Substitutions in a nanobody against a Rhodocytophaga SCP domain-containing protein

The starting design is a nanobody (VHH) that lies across a largely helical face of an SCP domain-containing protein from Rhodocytophaga. All structures and binding outcomes here are computed predictions, not measurements.

Target sequence: MKAVAIFFIAVLFASFNLRNTDNFSDSLYNQYTYETFANLPAANQEIDLNNIDYELLNASIFYASNKQRALHKKKTFTFYPLLRDAAVTQSTQMVKYDFFDHQNPANAKLKTLKDRLESAGSAGKYTAAGENISEYFLMDYQAREPFRIERVNNRQVYLHSKTGKPIKPHTYRSFGEAIVADWMTSPGHRANILDDKFTHLGCGSLLSTKPNQFPKVKATQVFGRLKEAR

Starting nanobody: QVQLVESGGGLVQPGGSLRLSCAASGFDFFFYNMYWVRQAPGKGPEWLSHMQYGGSTTKYTDSVKGRFTISRDNAKNTLYLQMNSLKPDDTAVYYCVARKVYSNEKPYWGQGTQVTVSS

Folding the sequences together gives this model.
């Protein structure tokens, strides 16, 4: 009796796929180009700081990266979940343990990009890998202008101190475009985004908040050249 | 060893409230997507709500929006589901589920806690 009940429950749960409830599932990455992603209503929503959709935010960085590839006449990246898993691991580690570096000082098993790729289960599946990281403003804001914080209707509002006008958050689309454009201004980051050896990409992000600081996202791109499957 | 243990279920009258708890051990659920799923008698499992990794994002199925609230306590490694305005249709076994962020590993499921809403 107990053995039959355990088997039935295990079979039922094995057929239930939680990934179908995700807002931007892994299978959706193959259904869009940058252009069609940029037209999604969800991608054009302003980011709610109190309810960030990281699945959509990670996708926005991925598609903005492919926009840059296309603009520079490079083959666009194919999404690979294990690269995304390594990227999300790095972004979450950087936020939780408050560091900003390619090497993790807090966890030796996750120290290097190679370690993170192995932890994600990609050992033996790639011949080259690269990584970009950034801290970037979630709000559509010029870094040289002063700001102040007010509470309005139980929400924090960021204002330009000079004009008193609200500083608005990015949309998911505009955040992805802005952070990738910023990476493109840095020769090392640009080189990774445009490198012909990389065929696959995964992206990760997490909001980093600190007292009296403007909110920044710690974001990661992980690039790979995957071995061909046969 | 990963464990998820649900508690807080029971018998409640329509319009009542319950708070479910899910105690997690063997992992830091900060790095996991966490879900509430229920299974009513004679039905398949139904996703209700989840938090994405980092604990800052919440989503709800339409039938529970405005009535149910997912939350977490990082210090206790515990996930919560506050259920208000309960209806007989909410009668089910409620499961806490953990899925490692974007991994091929199978999700971890708790054993469930029974919620019964009847007069």
């Amino acid at each position: 009796m107990k053995a039959v009940a355990i088997f039935f429950i295990a079979v039922l749960f094995a057929s239930f796929n939680l990934r179908n409830t995700d807002n931007f599932s892994d299978s959706l990455y193959n259904q869009y180009t940058y252009e069609t992603f940029a037209n999604l209503p969800a991608a054009n929503q302003e980011i709610d700081l109190n309810n960030i959709d990281y699945e959509l935010l990670n996708a926005s960085i991925f598609y903005a990266s492919n926009k840059q590839r296309a603009l520079h006449k490079k083959k666009t990246f194919t999404f690979y979940p294990l690269l995304r898993d390594a990227a999300v691991t790095q972004s979450t580690q950087m936020v939780k343990y408050d560091f900003f570096d390619h090497q993790n000082p807090a966890n030796a098993k996750l120290k290097t990009l190679k370690d993170r790729l192995e932890s994600a289960g990609s050992a033996g599946k790639y011949t080259a890998a690269g990584e970009n990281i950034s801290e970037y403003f979630l709000m559509d804001y010029q870094a040289r202008e002063p700001f102040r914080i007010e509470r309005v209707n139980n929400r924090q509002v960021y204002l330009h101190s000079k004009t008193g006008k609200p500083i608005k958050p990015h949309t998911y689309r505009s955040f992805g475009e802005a952070i990738v454009a910023d990476w493109m201004t840095s020769p090392g980051h640009r080189a990774n985004i445009l490198d012909d050896k990389f065929t696959h990409l995964g992206c990760g992000s997490l909001l980093s908040t600190k007292p009296n600081q403007f909110p920044k996202v710690k974001a990661t791109q992980v690039f790979g050249r995957l071995k061909e499957a046969r | 060893q990963v464990q998820l243990v649900e508690s807080g279920g029971g018998l409640v009258q329509p319009g009542g409230s319950l708070r479910l708890s899910c105690a997690a051990s063997g992992f830091d659920f900060f790095f996991y997507n966490m879900y509430w799923v229920r299974q009513a008698p004679g039905k398949g499992p139904e996703w209700l709500s989840h938090m994405q990794y980092g604990g800052s994002t919440t989503k709800y199925t339409d039938s529970v929006k405005g009535r149910f609230t997912i939350s977490r306590d990082n210090a206790k490694n515990t996930l919560y589901l506050q259920m208000n305005s309960l209806k007989p249709d909410d009668t089910a076994v409620y499961y806490c589920v953990a899925r490692k962020v974007y991994s091929n590993e199978k999700p971890y499921w708790g054993q469930g806690t029974q919620v019964t809403v009847s007069s």

Numbering runs sequentially along each chain, not by an antibody scheme. The binder's F30, F31 and Y53 gather around target T92, while CDR2 hydrogen-bonds along the target's N51 to N58 stretch. Framework and CDR3 residues cover a hydrophobic patch formed by target L12, F13, F16 and L18. Each variant is built on, and compared with, the best design so far, called the template. Substitutions always refer to the binder.

1. Y35→L + P107→F changes two residues that rest against target L18. There is reason to expect that binding is neither stronger nor weaker, so the template stays. F107 keeps the L18 contact, L35 touches target T21 instead, and binder V37 and V97 come off the hydrophobic patch. The gains and losses may simply cancel.

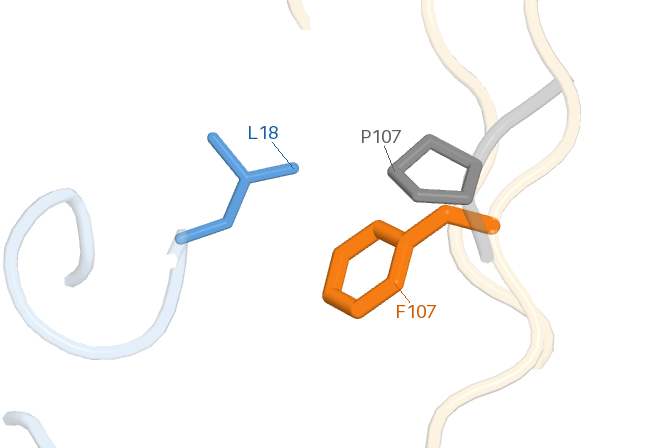
P107→F beside target L18, with the old side chain in gray, the new one in orange and target residues in blue. Throughout, dashed lines are the polar contacts of just the one model drawn; the discussion ignores those that don't recur across predictions.

2. F30→Q + Q52→K replaces a ring lying against target T92, K96 and L206, and a glutamine that touches target Y54 and hydrogen-bonds to its backbone. With these in place, the binder is predicted to underperform the template, which is kept. The model cannot place the variant reliably. Losing nonpolar cover at 30 or adding a long, charged side chain at 52 could each be responsible.

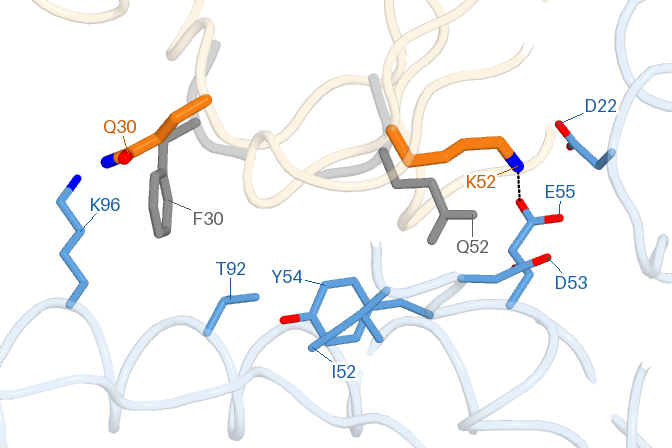
Q52→K and F30→Q, with target residues including Y54, E55, T92 and K96.

3. D28→E lengthens an acidic side chain that forms a salt bridge with target K96. The computed affinity holds steady, and D28 stays. E28 gives up the salt bridge for a hydrogen bond to target Y97, apparently an even trade between polar contacts.

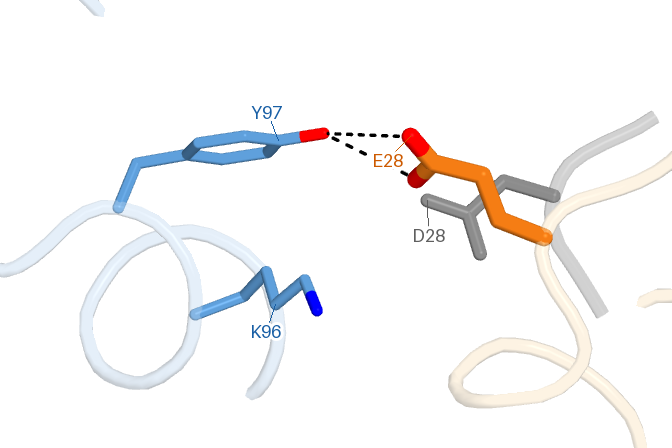
D28→E near target K96 and Y97.

4. S56→N + V101→P changes a serine hydrogen-bonded to target Y54 and a valine touching target V88. What follows is a predicted enhancement of binding, and this becomes the template. N56 keeps the hydrogen bond, while P101 has no lasting target contact. Binder K59 swaps its salt bridge with target D53 for a hydrogen bond to N23, and binder Y53 loses its contacts with target Y54 and S205. The contacts do not explain the gain. Proline may stiffen CDR3 usefully, but neither substitution is tested alone.

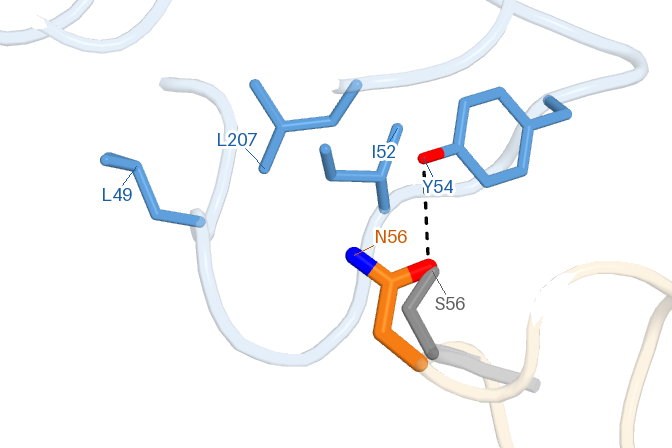
S56→N with target L49, I52, Y54 and L207.

5. F31→L replaces the ring that spans target T92, Q93 and K96. The modelled effect on binding is detrimental, so F31 stays. Leucine reaches only T92, and the links from binder Q52 to target E55 and binder R99 to target D22 also go. Hydrophobicity alone seems insufficient here: the broad, flat ring probably covers this helix better than a branched chain can.

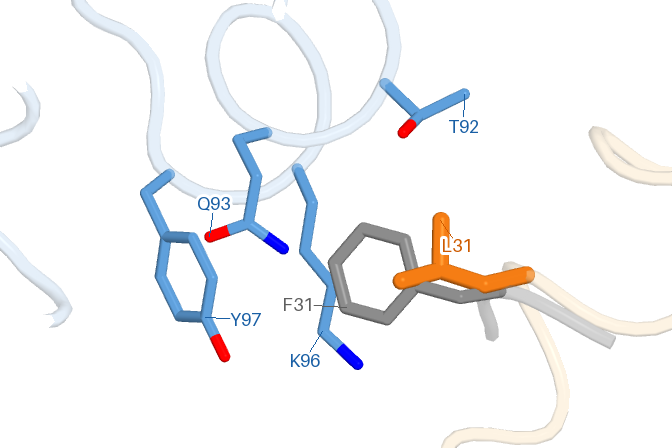
F31→L beside target T92, Q93, K96 and Y97.

6. Y102→F removes the hydroxyl from a residue that, in this template, touches target E55, R84 and V88. With it included, the binder is expected to track the template closely, and it is not adopted. F102 stays against E55 and V88 and touches target Y54 instead of R84, with mixed gains and losses elsewhere. The hydroxyl looks dispensable.

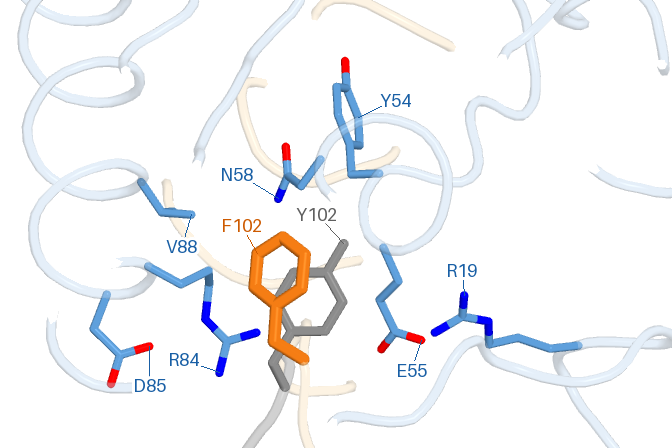
Y102→F among target residues including Y54, E55, R84 and V88.

7. F31→E + G54→I puts an acid in place of the ring on target T92, Q93 and K96, and adds bulk at a glycine that only grazes target L206. There is reason to expect much weaker binding, and the template is unchanged. No dependable binding arrangement emerges. Glutamate might seem a good partner for K96, but it gives up the ring's nonpolar surface. Isoleucine could also crowd or strain CDR2, so the cause remains open.

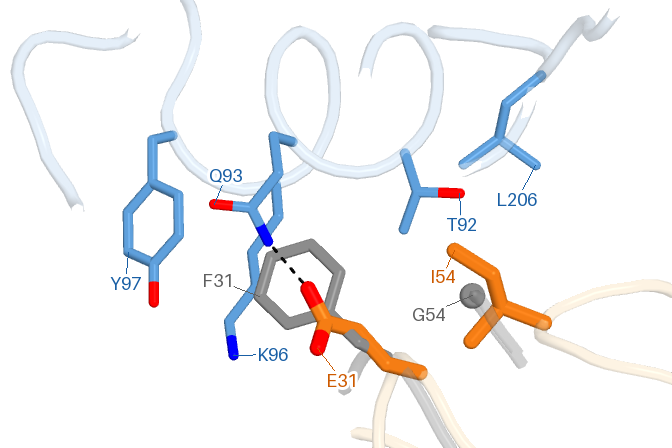
F31→E and G54→I, with target T92, Q93, K96, Y97 and L206.

8. Q52→L + S103→Y changes a glutamine now hydrogen-bonded to target E55 and a serine that just brushes target R19. With both in place, the binder is predicted to fall far short of the template, and the pair is dropped. Its position on the target is uncertain. Leucine cannot make the side-chain hydrogen bond, and tyrosine may be too large at 103. Both replacements of Q52 fare badly, though each comes with a second substitution.

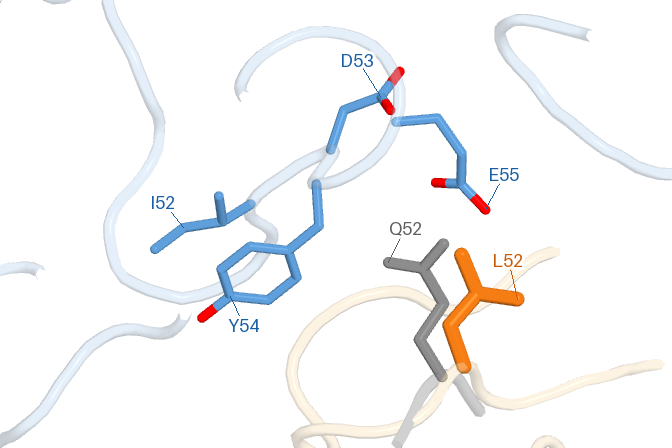
Q52→L beside target I52, D53, Y54 and E55.

9. Y53→W enlarges the ring nestled against target V88, T92 and L206. The computed affinity falls sharply, so Y53 stays. The model no longer settles on a trustworthy complex. Since this is the only substitution, the likely reading is that the space between the target's helix and strand fits a tyrosine but not the wider indole.

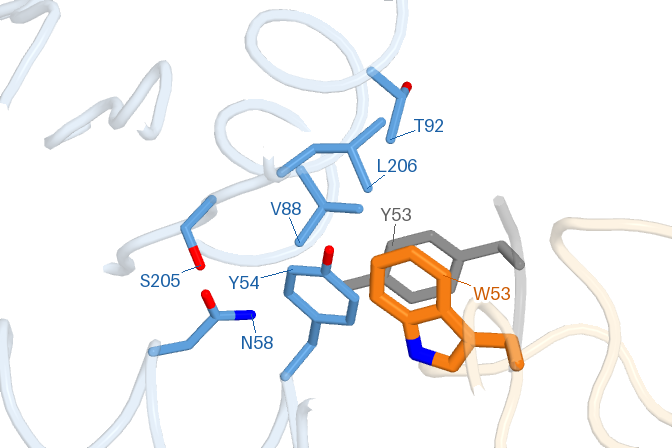
Y53→W with target residues including N58, V88, T92 and L206.

10. F31→W puts a larger aromatic on target T92, Q93 and K96. What follows is a severe predicted impairment, and the template stands. The variant cannot be placed with confidence. Taken with the leucine result, this suggests a site selective for shape, where leucine covers too little and tryptophan is too bulky.

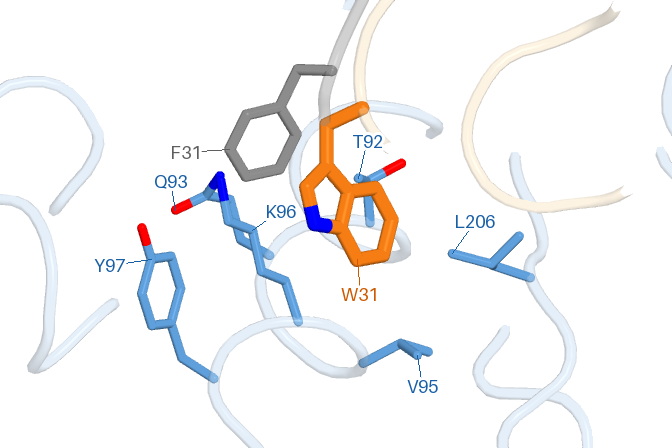
F31→W with target residues including T92, Q93, K96 and Y97.

11. Y102→D replaces the ring against target E55, R84 and V88 with a short acid. The modelled effect on binding is strongly detrimental, so Y102 stays. No reliable binding geometry is found. Because phenylalanine is tolerated, the trouble is probably loss of the ring, a negative charge near target E55 and D85, or both.

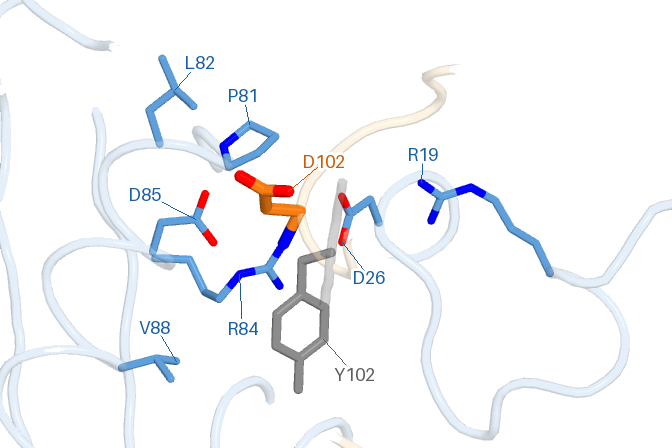
Y102→D among target residues including R84, D85 and V88.

12. T57→S removes a methyl group from a residue that touches target I52 and hydrogen-bonds to its backbone. With it included, the binder is expected to outbind the template, and it takes over that role. S57 keeps the hydrogen bond and now lies against target Y54, although binder R99 loses its salt bridge to target D22. The smaller hydroxyl side chain may let CDR2 sit more comfortably on this stretch.

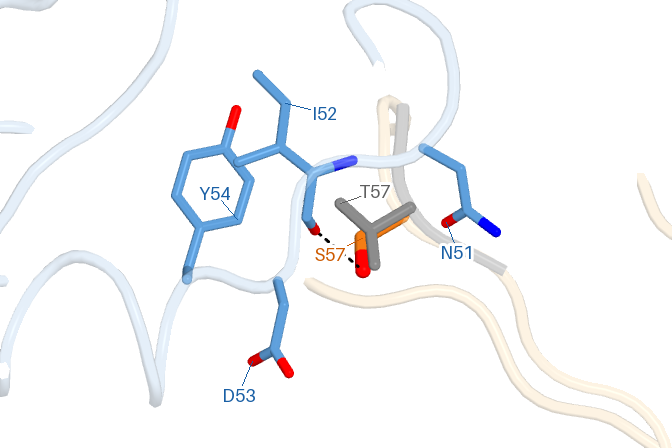
T57→S beside target N51, I52, D53 and Y54.

13. S57→N + E105→G changes that serine, with its contacts to target I52 and Y54, and a glutamate with no persistent target contact. There is reason to expect far weaker binding, so neither is kept. N57 retains the backbone hydrogen bond but leans on target I52 and D53 rather than Y54, and G105 makes no lasting contact. Binder Q52 and Y102 lose hydrogen bonds to target E55, and binder K59 loses its bond to target T21, while binder D28 and Y53 gain contacts. The larger amide may shift CDR2, or glycine may loosen CDR3.

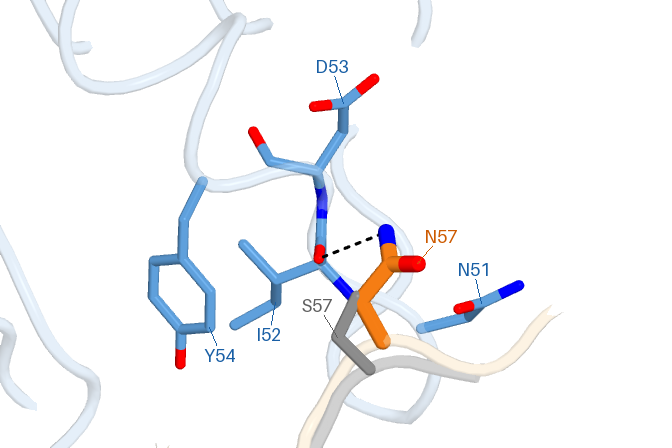
S57→N beside target N51, I52, D53 and Y54.

14. K106→P alters a CDR3 residue that has no regular partner on the target. With it in place, the binder is predicted to match the template, and K106 stays. Proline finds no partner either, suggesting that neither the charge nor the backbone freedom here matters much.

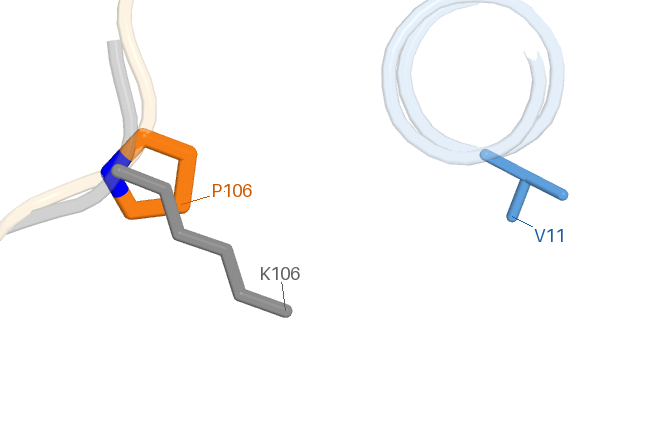
K106→P with target V11.

15. K100→G removes another CDR3 side chain that does not consistently reach the target. The computed affinity rises, making this the template. G100 has no steady contact itself, but binder D28 regains its salt bridge with target K96, and binder Q52 engages target E55 and the Y54 backbone more fully. Meanwhile, binder Y102 leaves target E55, R84 and V88. The benefit is presumably indirect, with glycine allowing CDR3 to take a different path.

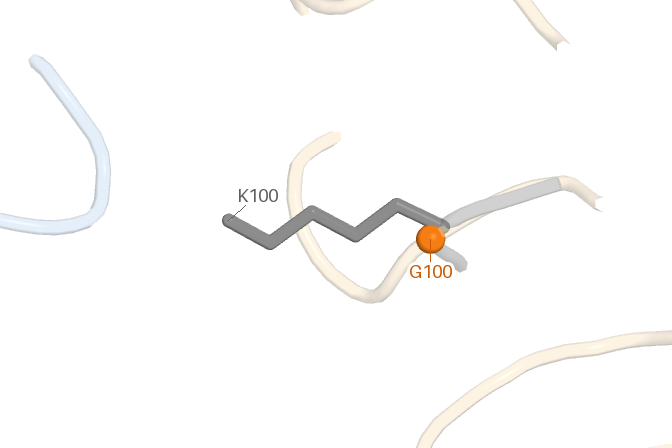
K100→G, with no target residue close enough to be drawn.

16. F29→I + E105→R changes two residues without stable target contacts. What follows is a predicted enhancement of binding, and both are carried forward. I29 stays off the target, while R105 hydrogen-bonds to the backbone of target S119. Binder N104 picks up target L82 and binder F31 reaches target Y97, though CDR2 sheds some contacts. Arginine may anchor CDR3 and isoleucine may adjust CDR1, but their contributions cannot be separated.

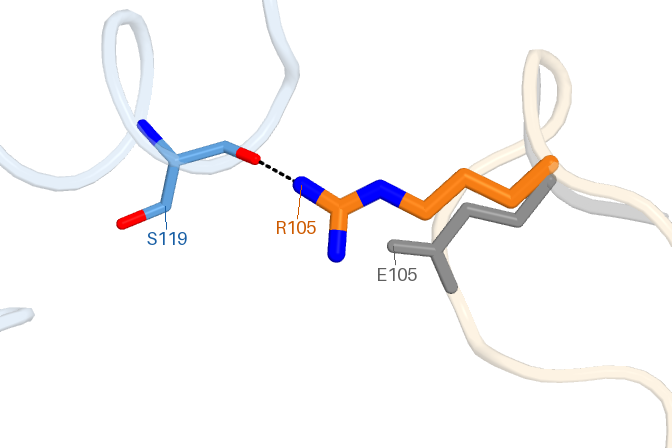
E105→R beside target S119.

The best design overall carries F29→I + S56→N + T57→S + K100→G + V101→P + E105→R. It has a confidently modelled interface and is predicted to bind far better than the starting nanobody.

Final nanobody: QVQLVESGGGLVQPGGSLRLSCAASGFDIFFYNMYWVRQAPGKGPEWLSHMQYGGNSTKYTDSVKGRFTISRDNAKNTLYLQMNSLKPDDTAVYYCVARGPYSNRKPYWGQGTQVTVSS

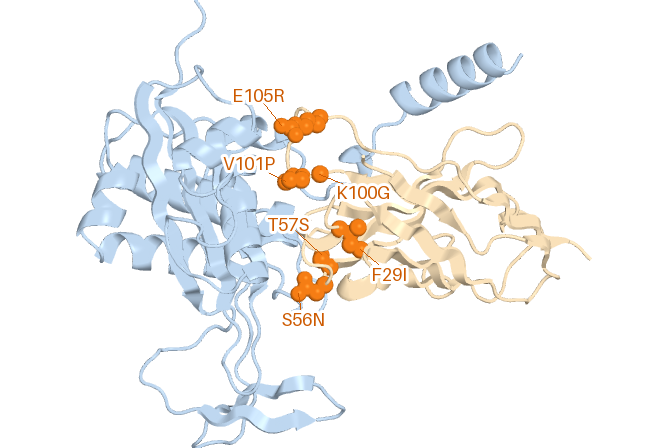
The final complex, with the target in pale blue, the binder in pale orange and side chains that differ from the start as orange spheres.

For this target, the predictions favor closely fitted aromatics around target T92: phenylalanine at binder position 31 and tyrosine at 53, with F30 alongside, though F30 is never changed alone. Along the target's N51 to E55 stretch, they favor polar binder residues that hydrogen-bond, most clearly a small serine at 57, with Q52 and N56 supported only by paired substitutions. Binder Y35, V37, P45, Y95, V97, P107 and W109 cover the target's hydrophobic patch, although most go untested. In CDR3, the predictions favor glycine at 100 and a ring at 102, with P101 and R105 belonging to favorable pairs. Either acid serves at binder position 28. They argue against tryptophan at 31 or 53, leucine at 31 and aspartate at 102, and suggest caution with the paired substitutions that disturb CDR2.